Interviewer: The starting design is an antibody Fv against a DUF559 domain-containing protein from Pasteurellaceae.

Target: MRNQNKQLAQYATELRRNMTDAEYALWYHLRNKNFCGIRFNRQVIIGRYIVDFCCRRLKLIIELDGIQHIEQARYDLERTKYLNNKGYKVIRFWNDEVLTKIDNVLEEIYIEIEQLSPLSLRQLPP

Starting design: VH: QVQLVQSGAEVKKPGASVKVSCKASGYTFTAYFIHWVRQAPGQGLEWMGYIFPVLGLTKYNEKFKGKATMTSDTSASTAYMELSSLRSDDTAVYYCARRLYGKSYFAYWGQGTTVTVSS VL: DIVMTQSPSTLSASVGDRVTITCKASQSIGNDVAWYQQKPGKAPKLLISDANKLQSGVPSRFSGSGSGTEFTLTISSLQPDDFATYFCQQYYGSPPTFGQGTKLEIK

Computed backbone of the complex, before any changes:
Amino acid sequence: MRNQNKQLAQYATELRRNMTDAEYALWYHLRNKNFCGIRFNRQVIIGRYIVDFCCRRLKLIIELDGIQHIEQARYDLERTKYLNNKGYKVIRFWNDEVLTKIDNVLEEIYIEIEQLSPLSLRQLPP
Amino acid sequence: QVQLVQSGAEVKKPGASVKVSCKASGYTFTAYFIHWVRQAPGQGLEWMGYIFPVLGLTKYNEKFKGKATMTSDTSASTAYMELSSLRSDDTAVYYCARRLYGKSYFAYWGQGTTVTVSS
Amino acid sequence: DIVMTQSPSTLSASVGDRVTITCKASQSIGNDVAWYQQKPGKAPKLLISDANKLQSGVPSRFSGSGSGTEFTLTISSLQPDDFATYFCQQYYGSPPTFGQGTKLEIK
């Protein structure tokens, strides 16, 4: 477990250095609390997984998927179940959606934040 | 019931400006982009741009950069589009529109605002 | 920009006719096409999304087909209420773009 956590931390650091085009396009809007004052982080370690974007306060995870995720449906289901059991809501977008339909992506993210926000934000200490 | 209600028709002289309003009701105004679409007389529809009211985030069709300015007032659930330095070829009906949740096509349209630019 | 080209520009037909309107995209756009009906002085009304998905409340005589670069809107049995202008719209890329329209005249 400790060696796995150290390797995960090194891998997460490398992923943060090497953004895909889709990751950059979304991160441009999420970074520096630019999205409704909400803090998102990239390549966040949650248990045994590294997730693309995460707001820990809202327990919201955003995942960007390439075409090969169609072939990995079982892995994605197990990953989502694990993260849901940790209390996280997982939403997913295709890389192509982010690159060509960023406005749809931002609408969906905001609506998810609204559905999570009214009780969670009011009841969470600063 | 999602509704978009626009301000009334405007007649302007060349060089003036106009500000068209689009008041939204029946949904959470801040959560959805408001798009603006133009239709010149006897012609098709042209997407002009959008605003995301919660962020004030705008994007303009390159054709309308410098011509259109999109803003919103979240307390009034109203989006605005201002057209500057009006010319006769700015004569058109201007629509505000909103997409269906999770979709990329326009399910909800304002009734349109006719802007006429004439000497 | 992705160009959407409609044909014909004007179509005259009788009540009961089957009519077809075509929209061609300047590049492959999958099935990211919507069809709208617009009556004079009114805003467009969404009829079909995703090339072939009929919207709730739209009569079943309307149908859509196509993928890639060529798309059709079909009215299987024309009714007097179908007098209008019809537009296609792509939402594959930015900016979203519309066909120039087809005016349907009923005789």

How does it sit on the target?

Designer: All the structures and outcomes here are computed predictions, not laboratory measurements. Numbering runs sequentially along each chain, with no antibody scheme.

The heavy chain lies against a target helix that offers acidic D103 and E107, polar N104, and hydrophobic surface at L106, Y110 and I111. Heavy F33 in CDR-H1 rests on this helix, while heavy R99 in CDR-H3 pairs with both acids. CDR-H2 covers a neighbouring patch that includes target loop residues F35 and C36. Light D32 adds a salt bridge to target K101.

Interviewer: Taking that as the parent, what does heavy F33W do?

Designer: It scores far below the parent. The phenylalanine fits against target D103, L106 and E107, and its backbone hydrogen-bonds to E107. With tryptophan, no reliable binding pose emerges. The larger ring may simply lack room against the helix.

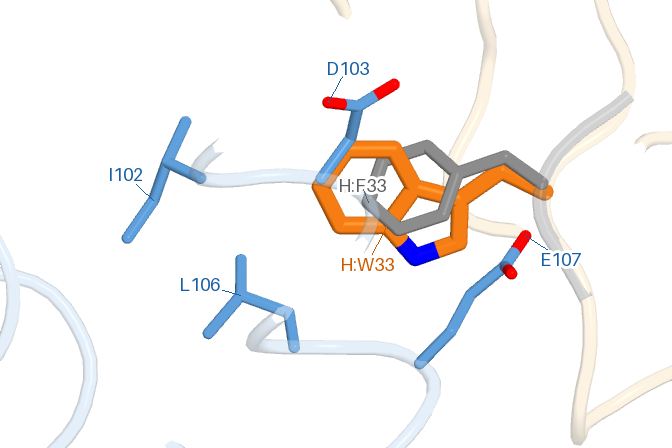
Heavy F33W laid onto the parent's pose near target D103, L106 and E107, with the old side chain gray, the new one orange and target residues blue. Dashes in these pictures mark polar contacts in a single prediction; only those that persist from model to model count as bonds in the text.

Interviewer: What about heavy G102E in CDR-H3?

Designer: That variant ranks far lower. The glycine only grazes target E108, and with glutamate the antibody's placement becomes uncertain. Putting one acid beside another plausibly causes repulsion, and the loop may also need glycine's flexibility.

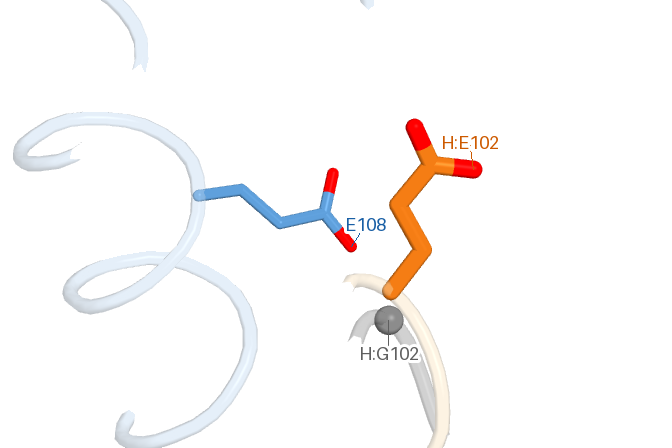
Heavy G102E beside target E108.

Interviewer: And heavy R99S, in the same loop?

Designer: It falls far below the parent. Arginine forms salt bridges with target D103 and E107 and hydrogen-bonds to N104 and the D103 backbone. The serine variant has no dependable pose, probably because a short, neutral side chain supplies neither the reach nor the charge.

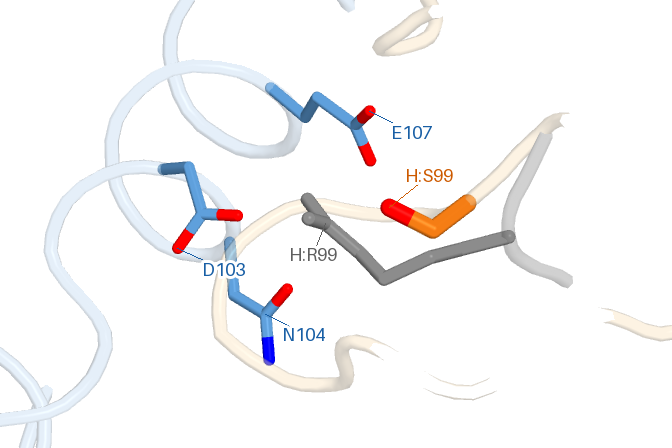
Heavy R99S laid onto the parent's pose, with target D103, N104 and E107.

Interviewer: How does heavy Y32V fare?

Designer: It scores about level, so the parent stays. This CDR-H1 tyrosine lies against target E107 and I111, whereas valine touches target P125. One contact may compensate for the others, and the aromatic ring appears dispensable.

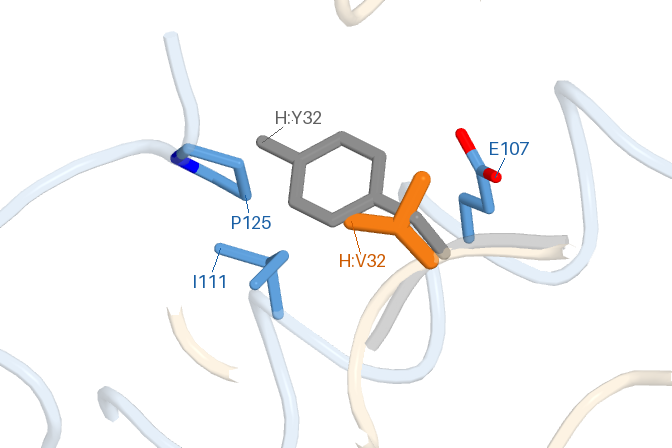
Heavy Y32V with target E107, I111 and P125.

Interviewer: What happens with heavy S104N/light Y92W?

Designer: The pair ranks lower. Heavy S104 hydrogen-bonds to target N104, and light Y92 in CDR-L3 just brushes target T100 and K101. Both replacements are larger, so crowding is possible, but the variant's pose is too uncertain to show it, and neither change can be singled out.

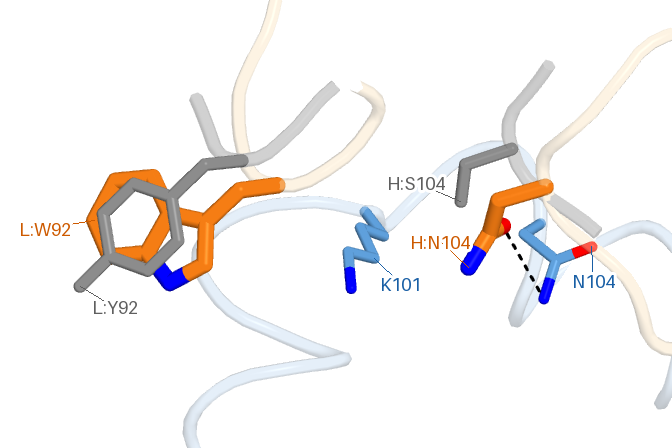
Heavy S104N/light Y92W near target K101 and N104.

Interviewer: What about heavy Y101R?

Designer: It scores far above the parent and takes its place. The CDR-H3 tyrosine leans on target I111. Arginine keeps that contact and adds a salt bridge to target E108. It seems well matched to a spot where hydrophobic surface borders an acid, since its long stem can pack while its tip carries positive charge.

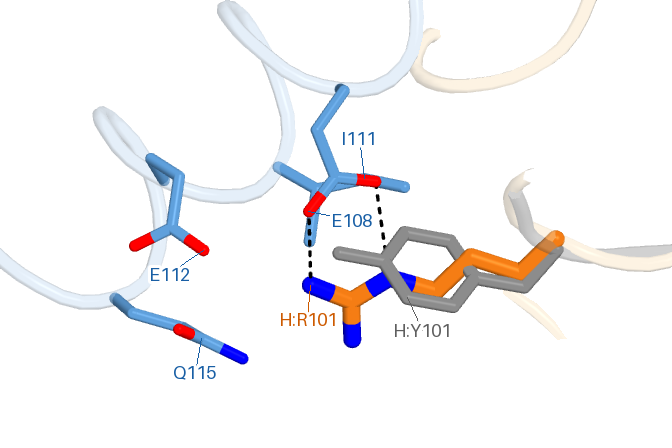
Heavy Y101R with target E108, I111, E112 and Q115.

Interviewer: On that parent, how does heavy A31F/F33K do?

Designer: It ranks far lower. In the parent, heavy A31 sits against target Y110 and heavy F33 covers target D103, L106 and E107. The variant cannot be placed with confidence. Added bulk at heavy 31 or a long, charged side chain at heavy 33 could be responsible, or both.

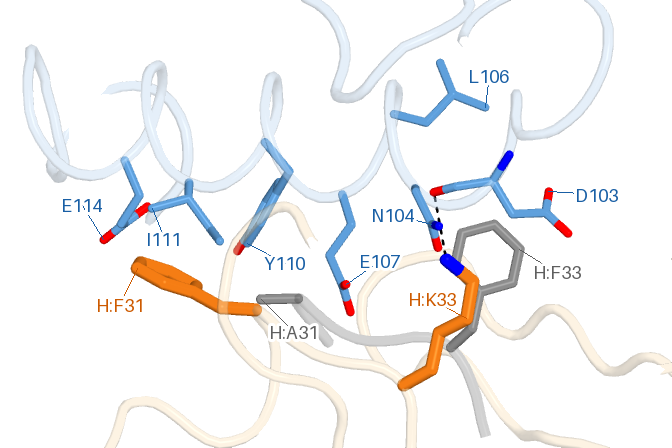
Heavy A31F/F33K near target D103, L106, E107 and Y110.

Interviewer: And heavy L55H in CDR-H2?

Designer: This one scores far below the parent. Leucine nestles against target F35 and C36, while histidine gives up that packing for a hydrogen bond to the backbone of target N34. The polar bond is apparently a poor trade for hydrophobic contact on this loop.

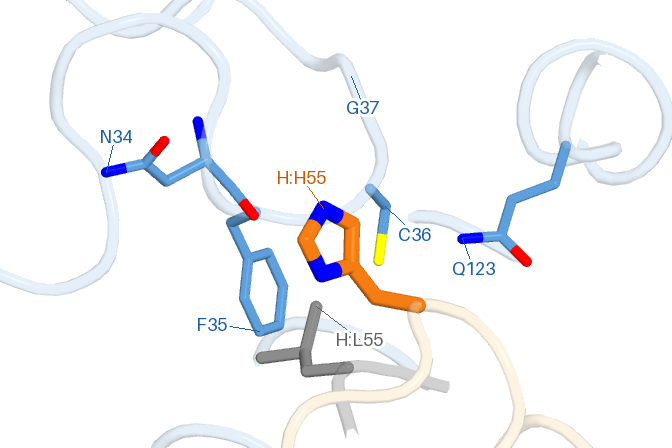
Heavy L55H beside target N34, F35 and C36.

Interviewer: Where does heavy Y32P/light Y91L rank?

Designer: Far lower than the parent. Heavy Y32 contacts target E107 and I111, and light Y91 skims target K101, but the variant yields no trustworthy pose. Since valine is tolerated at heavy 32, proline's restriction of the backbone is a reasonable suspect, although the light change may contribute.

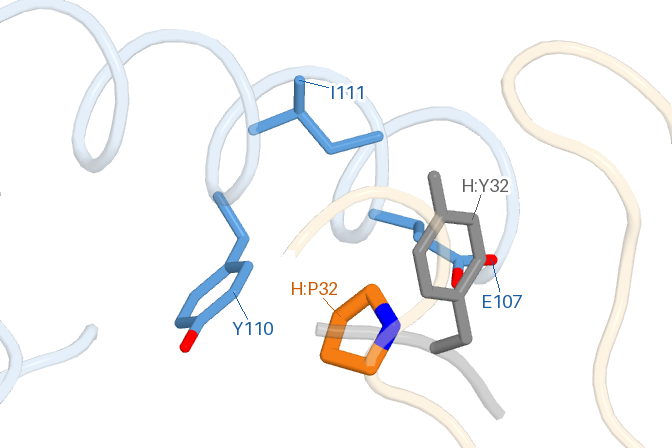
Heavy Y32P with target E107, Y110 and I111.

Interviewer: What does heavy T28R/T30I do in CDR-H1?

Designer: It ranks higher, and both changes join the parent. Heavy T28 has no consistent target contact, whereas arginine reaches target E114 for a salt bridge. At heavy 30, threonine's hydrogen bond to target Y110 gives way to isoleucine packing against Y110, P125 and P126. Heavy F29 also gains contact with target P126. The wider footprint probably helps, but the credit cannot be divided between the changes.

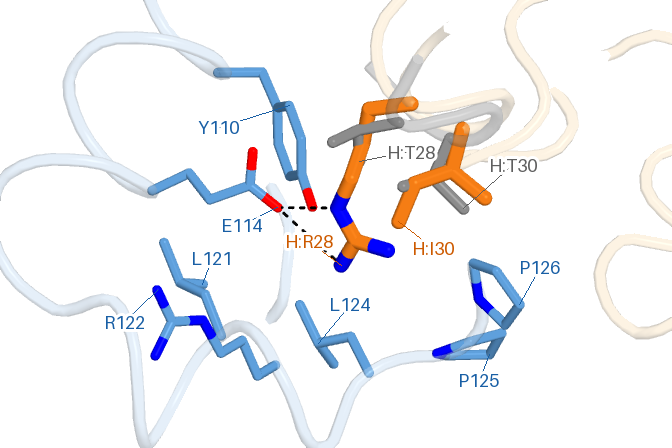
Heavy T28R/T30I with target Y110, E114, P125 and P126.

Interviewer: How about heavy F33N/S104Y?

Designer: It scores about the same as the parent and is not kept. Asparagine loses the ring's packing against target D103 and L106, but hydrogen-bonds to E107 and the D103 backbone. Tyrosine at heavy 104 trades serine's hydrogen bond to target N104 for one to target E97, and lies against target K101 and N104. Elsewhere, the light Y92 backbone bonds to target K101, while heavy F52 loses target F35. Gains and losses may cancel, so neither change is shown to be neutral alone.

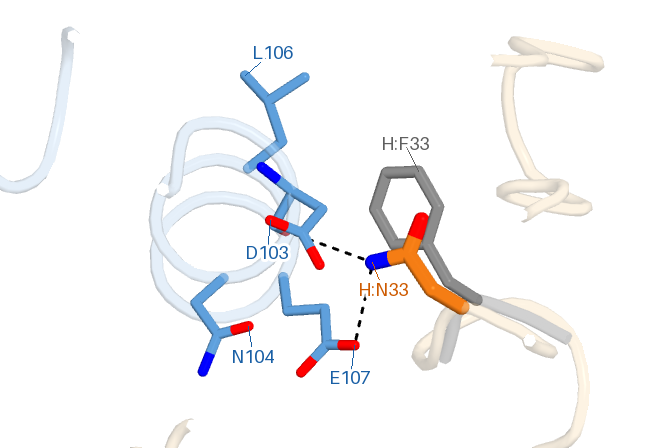
Heavy F33N with target D103, N104, L106 and E107.

Interviewer: And heavy R99K?

Designer: It scores above the parent and is carried forward. Lysine retains arginine's salt bridge to target D103 and hydrogen bond to target N104, but drops the bridge to E107 and the packing against D103. The contacts do not explain the improvement.

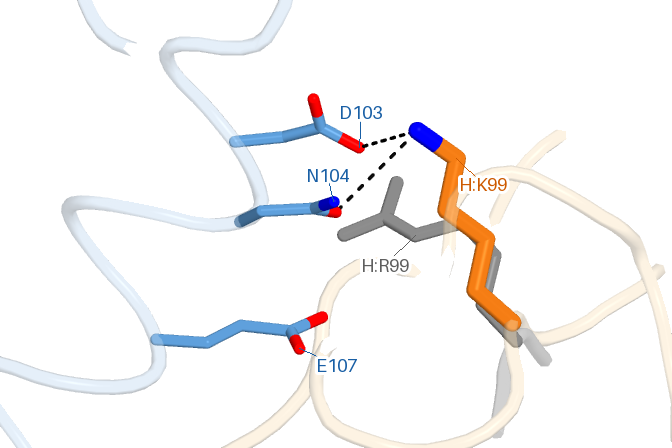
Heavy R99K with target D103, N104 and E107.

Interviewer: What happens with heavy L55Y?

Designer: The variant ranks lower. Tyrosine keeps leucine's contact with target F35 but not C36, which heavy V54 picks up. Heavy F52 loses target E107, and heavy T74 in the framework loses target P125. The bulkier ring may nudge the antibody out of its close fit.

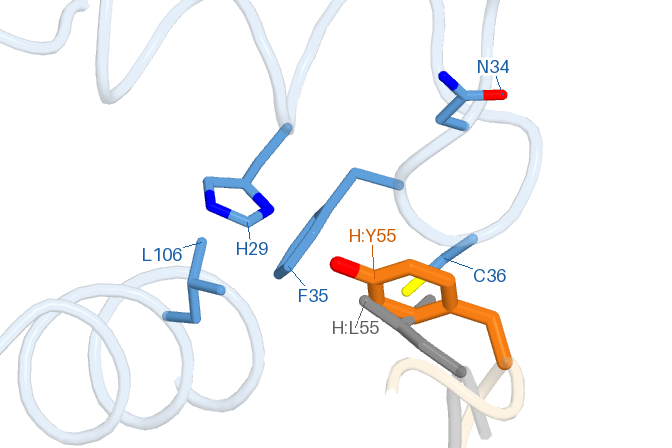
Heavy L55Y near target H29, N34, F35, C36 and L106.

Interviewer: How does heavy K99E compare?

Designer: It scores far below the parent. Lysine pairs with target D103 and hydrogen-bonds to target N104, while glutamate leaves the binding pose unresolved. A negative charge facing the acidic helix is likely repelled. Together with the serine result, this suggests that the position needs positive charge.

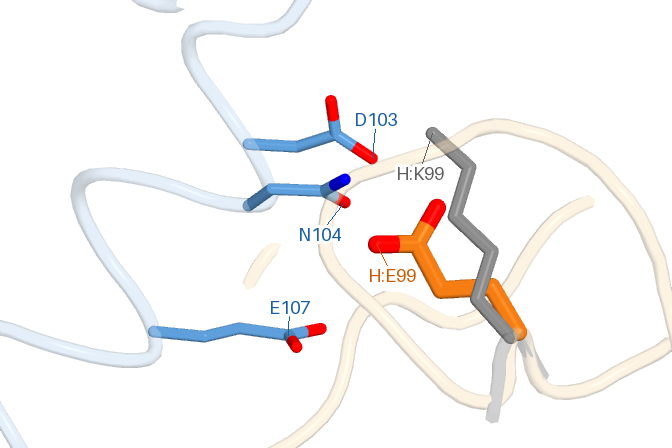
Heavy K99E laid onto the parent's pose, with target D103, N104 and E107.

Interviewer: What about heavy F29V/light Y91A?

Designer: It ranks about level, leaving the parent in place. Heavy F29's packing against target P126 and light Y91's backbone hydrogen bond to target K101 both fade to glancing contacts. Heavy K99 also loses its bond to target N104, and heavy S104 its packing against target K101. In possible compensation, heavy R28 packs against target E114 and light D32 forms a salt bridge with target K101. Neither ring seems essential.

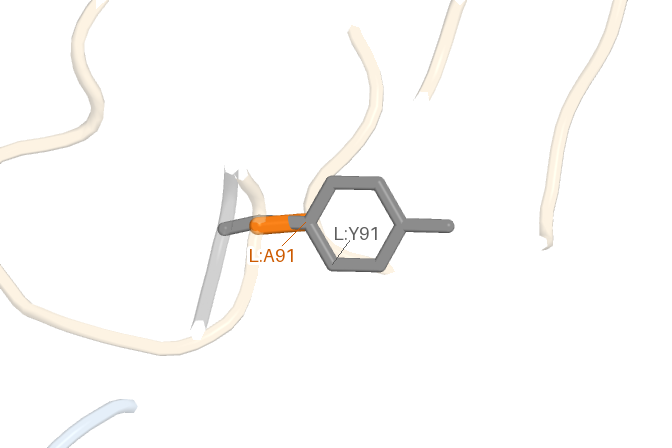
Light Y91A, with no target residue close enough to be drawn.

Interviewer: And heavy F33R?

Designer: It ranks far lower. Arginine gains a salt bridge to target E107 and hydrogen bonds to N104 and the D103 backbone, but loses phenylalanine's contact with L106. Its surroundings shift too. Heavy Y50 replaces heavy H35 in bonding to target D103, and light D32 pairs with target K101, while heavy F29 and F52 lose target P126 and F35 respectively. The new polar contacts apparently cannot repay the lost packing and the cost of taking a charge out of water.

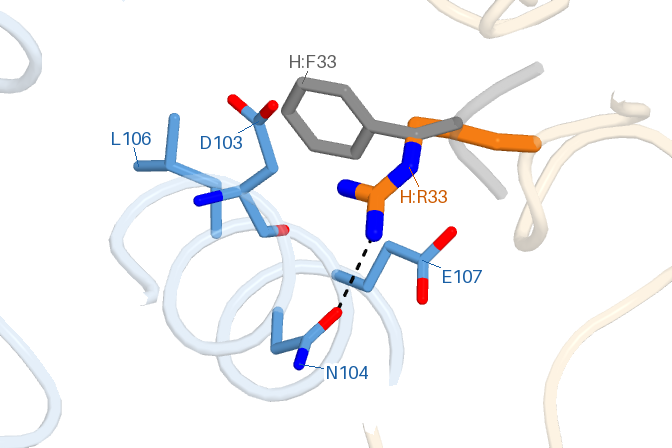
Heavy F33R with target D103, N104, L106 and E107.

Interviewer: What does heavy L55I do?

Designer: It scores on a par with the parent, which keeps its leucine. Isoleucine covers the same target residues, F35 and C36, and heavy V54 gains contact with C36. Set beside histidine and tyrosine, this points to a preference for a medium-sized aliphatic side chain.

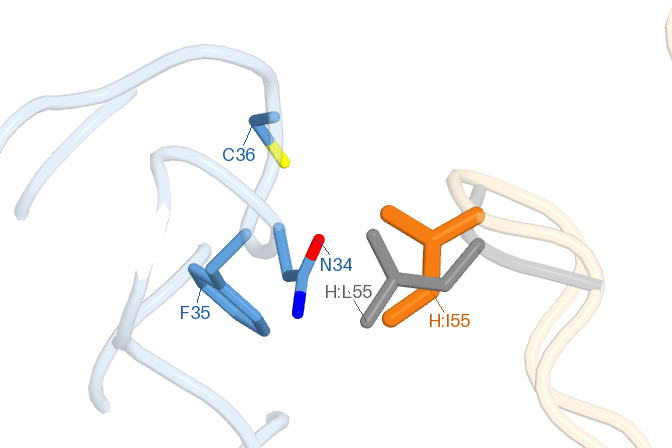
Heavy L55I beside target N34, F35 and C36.

Interviewer: Which design ranks highest overall?

Designer: The one carrying heavy T28R/T30I/R99K/Y101R, with the light chain unchanged. It scores far above the starting design, and its interface is predicted with confidence.

Its sequence is: VH: QVQLVQSGAEVKKPGASVKVSCKASGYRFIAYFIHWVRQAPGQGLEWMGYIFPVLGLTKYNEKFKGKATMTSDTSASTAYMELSSLRSDDTAVYYCARKLRGKSYFAYWGQGTTVTVSS VL: DIVMTQSPSTLSASVGDRVTITCKASQSIGNDVAWYQQKPGKAPKLLISDANKLQSGVPSRFSGSGSGTEFTLTISSLQPDDFATYFCQQYYGSPPTFGQGTKLEIK

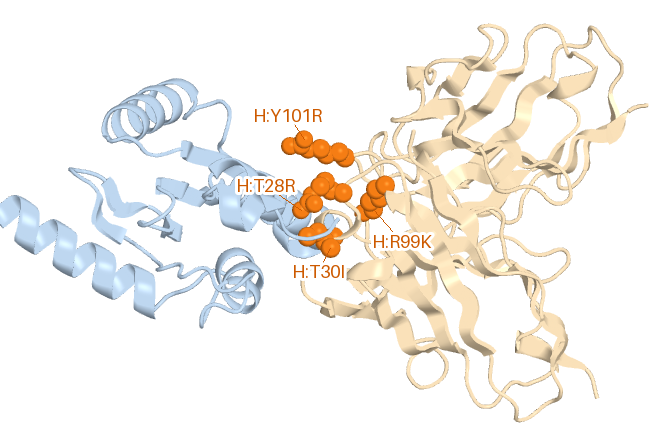
The whole final complex, with the target pale blue, the binder pale orange and the side chains that differ from the start as orange spheres.

Interviewer: So what does this target want from a binder?

Designer: The predictions favor positive charges placed along its acidic helix. That means lysine ahead of arginine at heavy 99, facing target D103, and arginine at heavy 101, where it reaches target E108 while lying on I111. Arginine at heavy 28, facing target E114, is favored jointly with isoleucine at heavy 30, against target Y110 and P126.

They also favor close hydrophobic packing beside those charges, with phenylalanine at heavy 33 over target L106, and leucine or isoleucine at heavy 55 on target F35 and C36. There is some latitude, as heavy Y32V, heavy F33N/S104Y and heavy F29V/light Y91A each leave the ranking about where it is.

The predictions argue against serine or glutamate at heavy 99, glutamate at heavy 102, tryptophan or arginine at heavy 33, and histidine or tyrosine at heavy 55. Heavy A31F/F33K, heavy Y32P/light Y91L and heavy S104N/light Y92W are disfavored as pairs. Even on this acidic surface, a new salt bridge appears most useful where the hydrophobic packing around it survives.